Tuning a minibinder against an archaeal nucleotidyltransferase domain

The target is an archaeal protein with a polymerase beta nucleotidyltransferase domain, and the sequence used here may cover just one domain of it.

Target sequence: MLSDEQIKTIRTKLKEYEEIKAVYLYGSFAKDREDEISDIDLGLLLGKEDDLGLRDLAKIALDLEQELDREVDLRRLNNNDIRFVNNVLNNSKLLFSRDEGFRKDFEAKTLIKYLDMKPMIEKFDERNRREIKNE

The starting minibinder has 78 residues: MELSKVEKKDIRALILRIEELGLDDGLYFDAEGNKVLFKDESDEDLVAFVQRNPDIVKAAVEDDPEAFKRFIEEYANR

This is the structural model for those sequences.
């Protein structure tokens, strides 16, 4: 479990970046299953996917690791694997949100995209059943 | 581009060591036949560099400045 001071450190650092609209703590720390070597896993919702590049994220992670004395993994949620994003949104703690309308819209669109994936095999199977039946 | 946790850590170590040595403005990497300053490399070219140069990356990760300087010099002389 992260301490209040650790959470304050994360919020303070990440709020410096206007590009970051919301931050989610996920993984073992979100489930209170962390051990001594667990990474701090942070999902970042950006305004646009390329607002922060690999070098930006690397420098932020290095700063946080130094202040927190623990490995930190930063991962963009924008245009990421929909199964991963859906899992984060359902198994995370929201650390802060800069724009609640933007965040809620992103979450709704994620759920819609996720649900659209599940029935694809069923639609194909239903069409095949009809063709066999009409033989 | 999707990166593993290991790849992210490798990139972080590389960036840290180059900055500690003050090489950002003086080190050129090959990007598809063009020399590009390390600070100006695209994300895609940076990932490719890490994947193609495991000895440099290992030296960066292990924080071995003598080995890192040696491998970077050898790379720069290609």
């Amino acid at each position: 479990m992260l301490s209040d001071e650790q959470i304050k450190t994360i919020r303070t650092k990440l709020k410096e970046y206007e590009e970051i609209k919301a931050v989610y703590l996920y993984g073992s720390f979100a489930k209170d299953r962390e051990d001594e070597i667990s990474d701090i896993d942070l999902g970042l919702l950006l305004g646009k996917e390329d607002d922060l590049g690999l070098r930006d994220l690397a420098k932020i992670a290095l700063d946080l690791e130094q202040e927190l004395d623990r490995e930190v993994d930063l991962r963009r949620l924008n245009n990421n694997d929909i199964r991963f994003v859906n899992n984060v949104l359902n198994n995370s703690k929201l650390l802060f949100s800069r724009d609640e309308g933007f965040r809620k819209d992103f979450e709704a669109k994620t759920l819609i995209k996720y649900l659209d994936m599940k029935p694809m095999i069923e639609k194909f199977d239903e069409r095949n059943r009809r063709e066999i039946k009409n033989e | 581009m999707e990166l593993s946790k290991v790849e992210k850590k490798d990139i972080r170590a590389l960036i840290l060591r180059i900055e500690e040595l003050g090489l950002d403005d003086g080190l050129y990497f090959d990007a598809e036949g063009n020399k590009v300053l390390f600070k100006d490399e695209s994300d895609e070219d940076l990932v490719a560099f890490v994947q193609r140069n495991p000895d440099i990356v290992k030296a960066a990760v292990e924080d071995d400045p003598e080995a890192f300087k040696r491998f970077i010099e050898e790379y720069a002389n290609r």

The site combines a target helix carrying Leu54, Arg55, Ala58, Lys59, Leu62 and Glu65 with a strand running from Val72 to Arg76 and nearby acidic residues such as Asp39, Asp41 and Glu71. The structures and binding effects below may be plausible, but all are computed predictions, not measurements.

Every change is made in the binder. Each design is built on and compared with the best one so far, which I call the reference.

1. Val47→Ile/Lys69→Glu ranks lower than the starting design. Val47, in the binder's second helix, only grazes target Leu54, and Lys69, in the fourth, has no stable contact with the target. The variant has no reliable docked structure, so the contacts cannot show whether the extra bulk or the charge reversal is responsible.

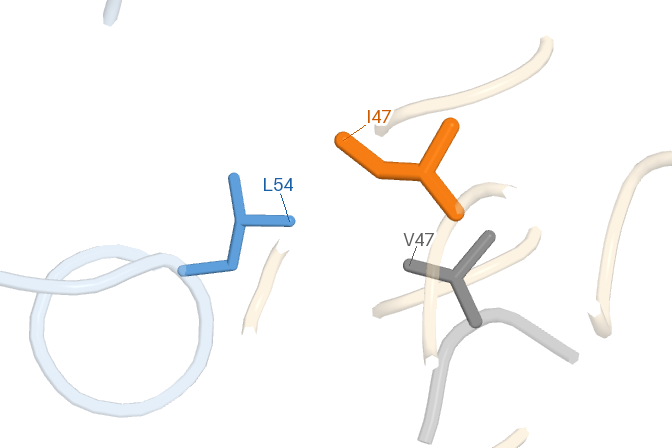
Val47→Ile beside target Leu54, with the old side chain gray, the new one orange and target residues blue. Dashes in these pictures mark polar contacts in a single prediction; the discussion ignores those that don't recur across predictions.

2. Lys8→Arg/Phe38→Tyr ranks far higher and becomes the reference. In the first helix, Arg8 keeps the lysine's salt bridge to target Asp73, gives up its hydrogen bond to the backbone of target Leu74, and now packs against target Arg75. Arginine's flat guanidinium group can stack on another arginine, which may make the neighboring positive charge easier to bear. Tyr38, in a loop, packs and makes a backbone hydrogen bond with target Arg55 just as phenylalanine did. Binder Ile15 and Leu16 also gain packing on the target helix, and binder Asp43 gains a salt bridge to target Arg76. Neither change can take the credit alone.

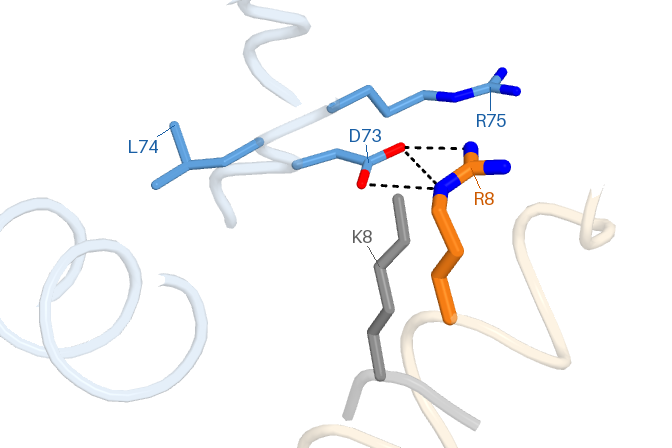
Lys8→Arg with target Asp73, Leu74 and Arg75.

3. With Leu46→Thr, the design ranks far lower and cannot be placed on the target with confidence. Leu46 sits in the second helix and only brushes target Arg55, too little contact to explain such a drop. Threonine is short, branched at the beta carbon and a poor helix former, so it may unsettle this part of the binder.

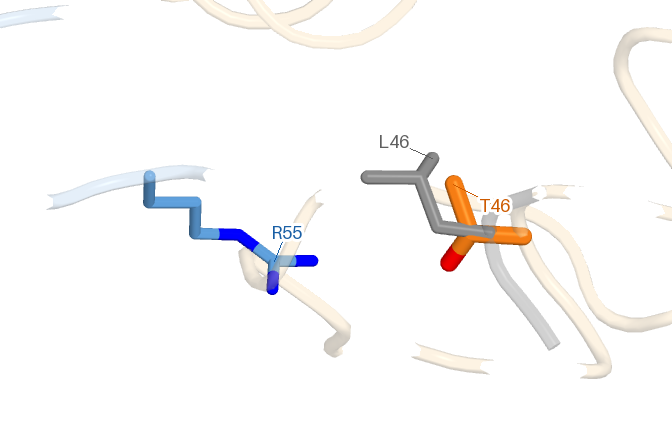
Leu46→Thr near target Arg55, overlaid on the reference pose.

4. Leu16→Met ranks lower. From the first helix, leucine packs against target Ala58, Lys59 and Leu62, whereas methionine keeps only Leu62. The slimmer, more flexible side chain probably covers this patch less well in this reference.

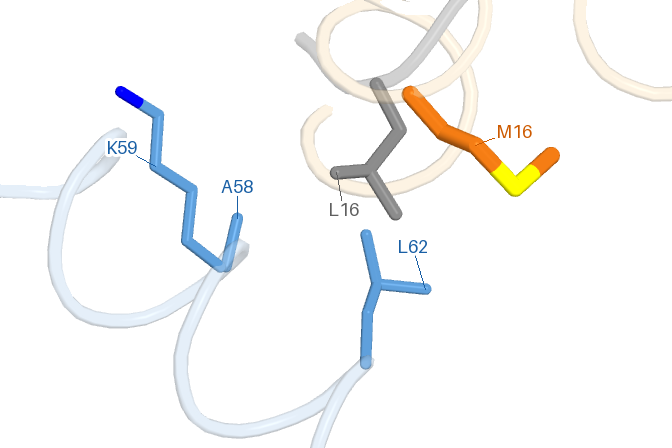
Leu16→Met with target Ala58, Lys59 and Leu62.

5. Arg12→Ala/Glu19→Trp/Leu46→Glu ranks far lower, with no dependable binding mode. In the reference, Arg12 reaches from the first helix across target Ala58 and Ala61, forms a salt bridge with Glu65 and hydrogen-bonds to the backbone of Val72. Alanine cannot span that distance or supply the charge. Tryptophan likewise cannot replace Glu19's salt bridge to target Lys59, while position 46 has only a light contact with target Arg55 at stake. The lost charge pairs are plausible causes, but the changes are not separated here.

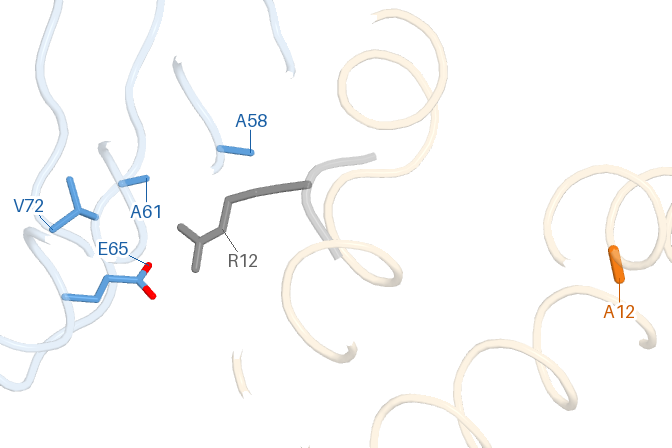
Arg12→Ala with target Ala58, Ala61, Glu65 and Val72, overlaid on the reference pose.

6. Ile15→Val/Asp25→Glu/Glu41→Leu ranks higher and takes over as the reference. Val15, in the first helix, still packs on target Arg55 and Ala58 but no longer reaches Leu54. Loop position 25 stays clear of the target. Loop position 41 hydrogen-bonds to target Arg55 through its backbone, which leucine does as readily as glutamate. New hydrogen bonds join binder Glu2 to the backbone of target Asp81, and the backbone of binder Lys39 to target Arg55. The binder may be seating a little differently, though no single change can be credited.

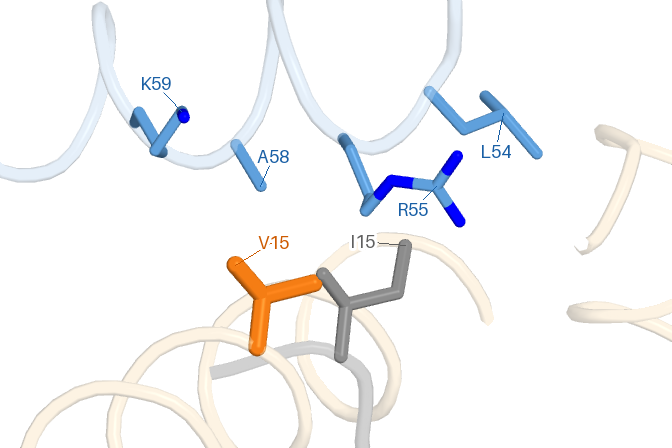
Ile15→Val with target Leu54, Arg55, Ala58 and Lys59.

7. Glu2→His/Arg8→Gln/Leu16→Met ranks about level with the reference, which stays. In the N-terminal loop, His2 trades the glutamate's salt bridge with target Arg75 for a hydrogen bond to Asn80 and packing on Asn80, Asp81 and Phe84. Gln8 replaces the salt bridge to target Asp73 with a hydrogen bond and still packs on Arg75. In this reference Leu16 touches only target Leu62, and methionine preserves that contact. Binder Arg12 loses a salt bridge to target Asp73, while the binder's N-terminal backbone gains hydrogen bonds, so gains and losses may cancel.

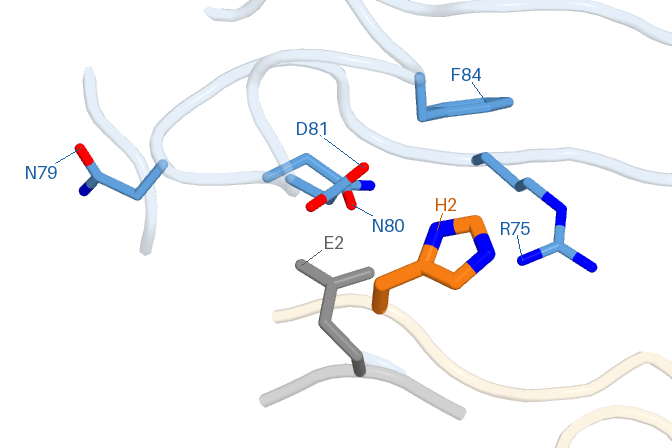
Glu2→His with target Arg75, Asn79, Asn80, Asp81 and Phe84.

8. Arg12→Leu/Leu16→Trp/Lys39→Trp ranks lower. Leu12 packs on target Ala58 and Leu62 but forfeits the arginine's salt bridges to Glu65 and Asp73. Trp16 still rests on target Leu62, and Trp39, in a loop, packs against target Arg55 where there was a backbone hydrogen bond. Nonpolar packing seems a poor substitute for these polar contacts, although any of the changes could contribute.

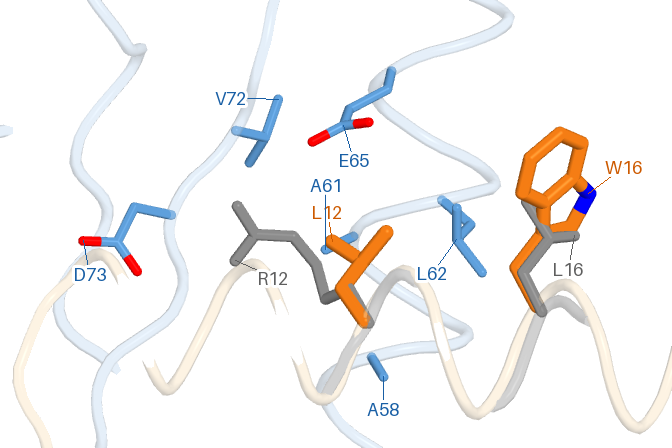
Arg12→Leu and Leu16→Trp with target Ala58, Ala61, Leu62, Glu65, Val72 and Asp73.

9. Val15→Leu ranks far lower, and no convincing complex emerges. Valine sits against target Arg55 and Ala58, as isoleucine did before it. Leucine and isoleucine are the same size, so shape is the likelier issue. Valine and isoleucine branch close to the backbone, while leucine branches farther out, where it may crowd the target helix.

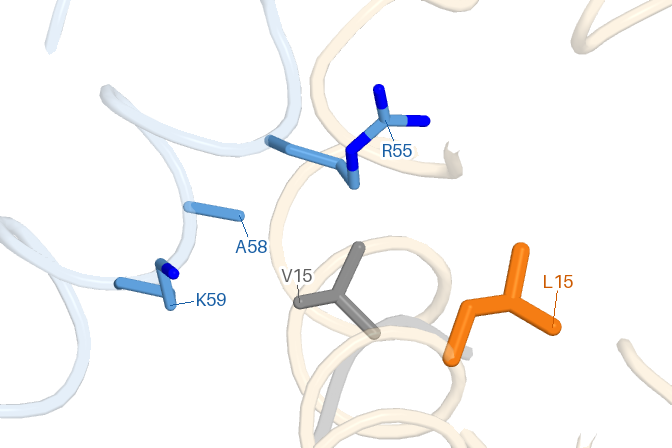
Val15→Leu with target Arg55, Ala58 and Lys59, overlaid on the reference pose.

10. Leu46→Glu leaves the ranking essentially unchanged and is not kept. Glutamate retains the packing on target Arg55 and adds a salt bridge to it, without a clear predicted benefit. Leucine and glutamate are both longer than threonine and more at home in a helix, which may be why they are tolerated. The result also suggests that the other changes caused the drop in design 5, though the reference was different then.

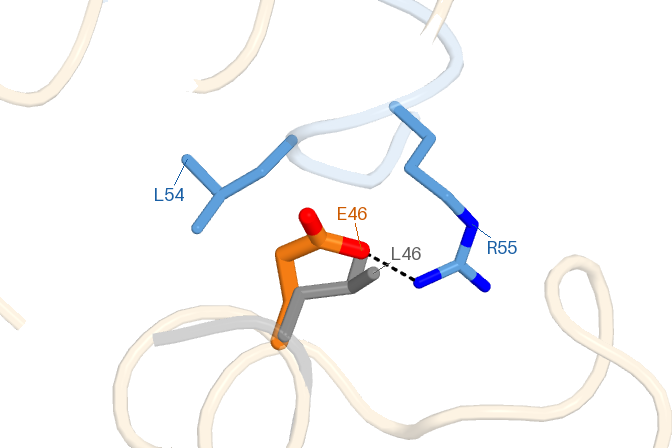
Leu46→Glu with target Leu54 and Arg55.

11. Arg8→Leu drops the design far lower in the ranking and leaves its placement uncertain. Arginine pairs with target Asp73 and lies against Arg75. Lysine and glutamine also make a polar contact with that aspartate, but leucine has no side-chain hydrogen-bond donor. Putting a nonpolar group beside the carboxylate, with nothing to satisfy it, is the likely cost.

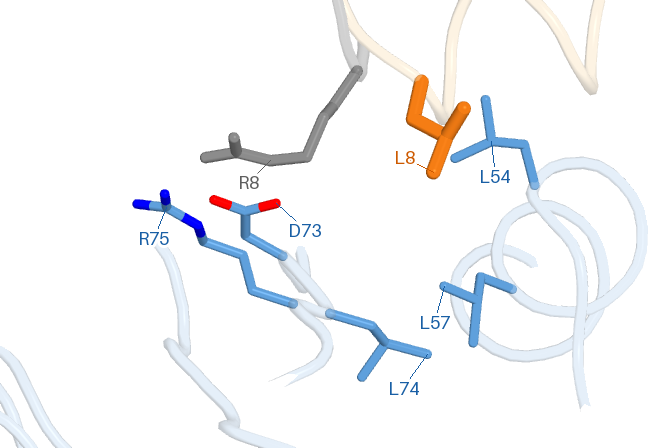
Arg8→Leu with target Asp73, Leu74 and Arg75, overlaid on the reference pose.

12. For Glu2→Gln the ranking holds steady, and the reference remains. Glutamate forms a salt bridge with target Arg75, packs on Asn80 and hydrogen-bonds to the backbone of Asp81. Glutamine merely skims Asn80 and Asp81. Contacts from a presumably mobile chain end appear to count for little.

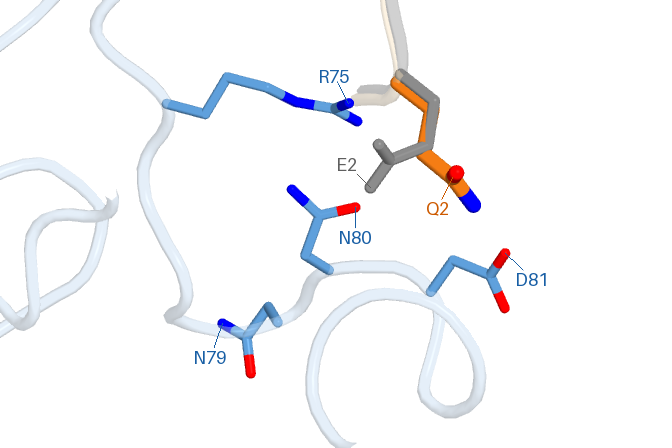
Glu2→Gln with target Arg75, Asn79, Asn80 and Asp81.

13. Leu3→Val ranks higher and is carried forward as the reference. Leucine in this N-terminal loop packs on target Leu54, while the shorter valine hardly reaches it. Binder Ile11 also loses its packing on target Leu54, and binder Lys5 gains packing on target Asp39. A smaller residue may let the first helix settle differently, but the contacts do not clearly account for the gain.

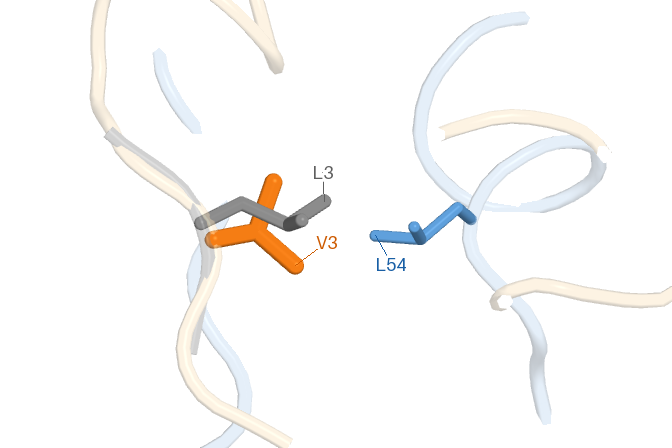
Leu3→Val beside target Leu54.

14. Lys39→Arg/Asp43→Arg ranks far lower and yields no trustworthy docked structure. Lys39 contacts target Arg55 through its backbone, which arginine could in principle do too. Asp43, in the second helix, packs on target Gly53 and Leu54, hydrogen-bonds to the Leu54 backbone and forms a salt bridge with Arg76. Reversing that charge looks the more disruptive change, though this pair alone cannot establish it.

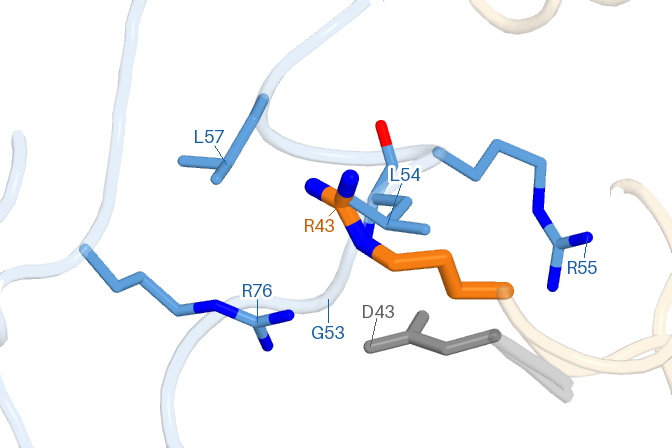
Asp43→Arg with target Gly53, Leu54, Arg55 and Arg76, overlaid on the reference pose.

15. Val6→Arg/Glu19→Asp ranks about the same and is not adopted. Position 6, in the first helix, makes no lasting target contact with either side chain. Farther along that helix, Glu19 packs on target Lys59 and forms a salt bridge with it, while the shorter aspartate makes only glancing contact. That bridge appears dispensable.

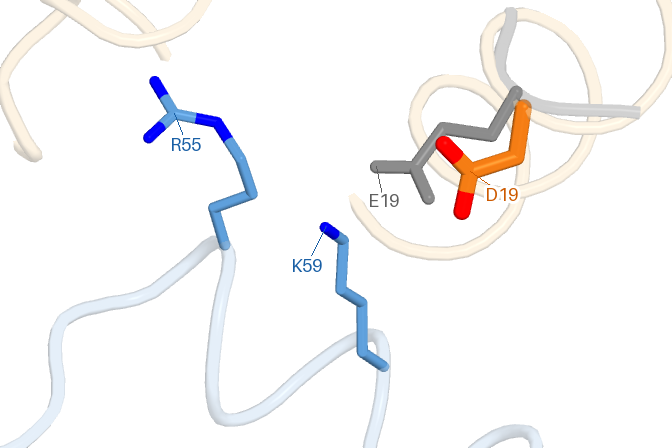
Glu19→Asp with target Arg55 and Lys59.

16. Asp43→Arg on its own ranks far lower, again without a reliable placement, so this change is enough to produce a drop like that of design 14. Aspartate can accept a hydrogen bond from the backbone of target Leu54, at the start of the target helix, while pairing with Arg76. Arginine is suited to neither job, and would bring bulk and positive charge toward target Arg76.

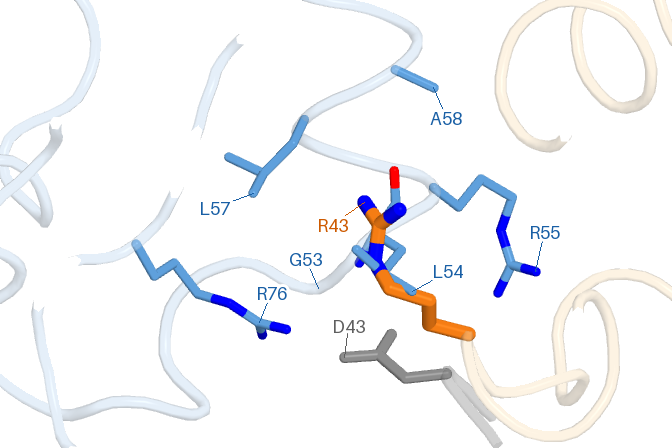
Asp43→Arg with target Gly53, Leu54, Arg55, Ala58 and Arg76, overlaid on the reference pose.

17. Glu19→Asp alone makes no real difference to the ranking, so glutamate stays. Aspartate has no persistent contact with target Lys59, and binder Arg12 also loses its hydrogen bond to the backbone of target Val72. As in design 15, the salt bridge to target Lys59 seems optional, perhaps because water competes well for these charges.

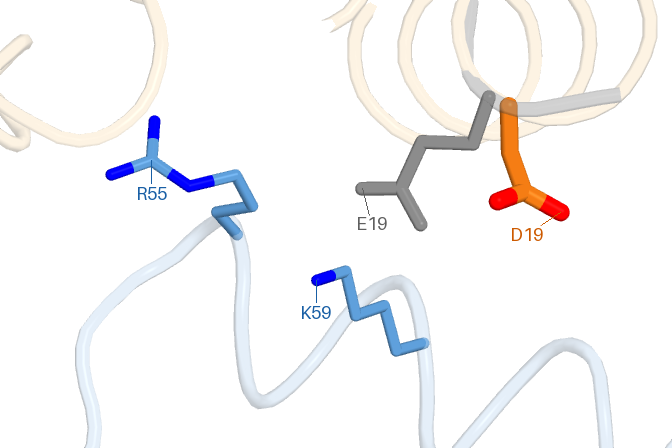
Glu19→Asp near target Arg55 and Lys59.

18. Lys9→Tyr/Lys39→Asp/Asp43→Leu ranks far lower, with the binder's position unresolved. Tyrosine cannot supply the salt bridges that Lys9 makes from the first helix to target Asp39 and Glu71. Binder position 39, which meets target Arg55 through its backbone, reverses charge. Leu43 lacks the carboxylate that engages target Arg76 and the Leu54 backbone. The result fits a need for aspartate at 43, but the blame cannot be divided.

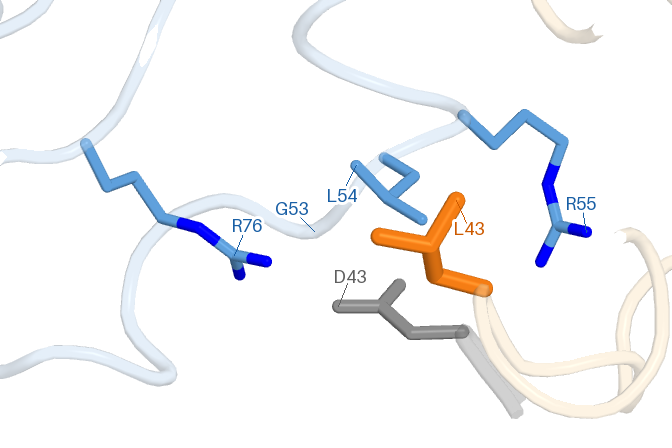
Asp43→Leu with target Gly53, Leu54, Arg55 and Arg76, overlaid on the reference pose.

The best overall is design 13, which carries Leu3→Val/Lys8→Arg/Ile15→Val/Asp25→Glu/Phe38→Tyr/Glu41→Leu. It ranks far higher than the start, and its interface is predicted with confidence.

Final sequence: MEVSKVERKDIRALVLRIEELGLDEGLYFDAEGNKVLYKDLSDEDLVAFVQRNPDIVKAAVEDDPEAFKRFIEEYANR

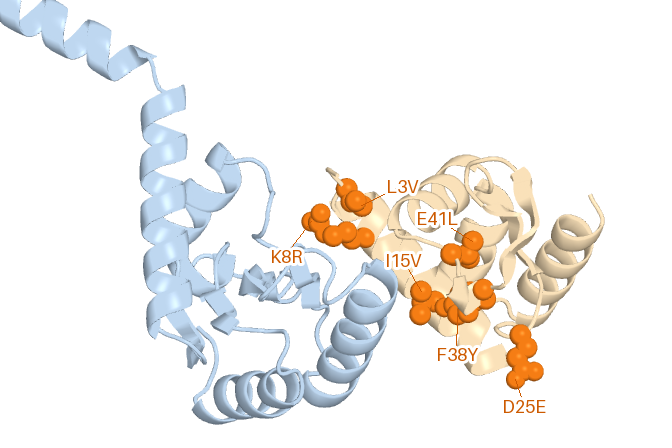
The final complex, with the target pale blue, the binder pale orange and side chains that differ from the start as orange spheres.

The predictions favor a first helix that presents positive side chains to the target's acidic residues. Binder Lys5 meets target Asp39 and Asp41, and binder Lys9 meets Asp39 and Glu71, though neither lysine is tested alone. Position 8 needs a hydrogen-bond donor for target Asp73, with arginine in the best design. Arg12 links target Glu65 and Asp73, and both designs that replace it rank lower, each with other changes present.

Against the target helix, the predictions favor valine or isoleucine at binder position 15, leucine at 16 and the smaller valine at 3. Around target Arg55, they favor keeping the backbone hydrogen bonds from binder positions 38, 39 and 41, with an aromatic ring at 38 and leucine or glutamate at 46. Binder Asp43 is the acid to preserve, since it engages both the backbone of target Leu54 and target Arg76.

Binder positions 2, 6 and 19 look more forgiving. The changes to avoid, as modelled, are leucine at 8 or 15, threonine at 46, arginine at 43 and, less certainly, nonpolar replacements at 12 or 43.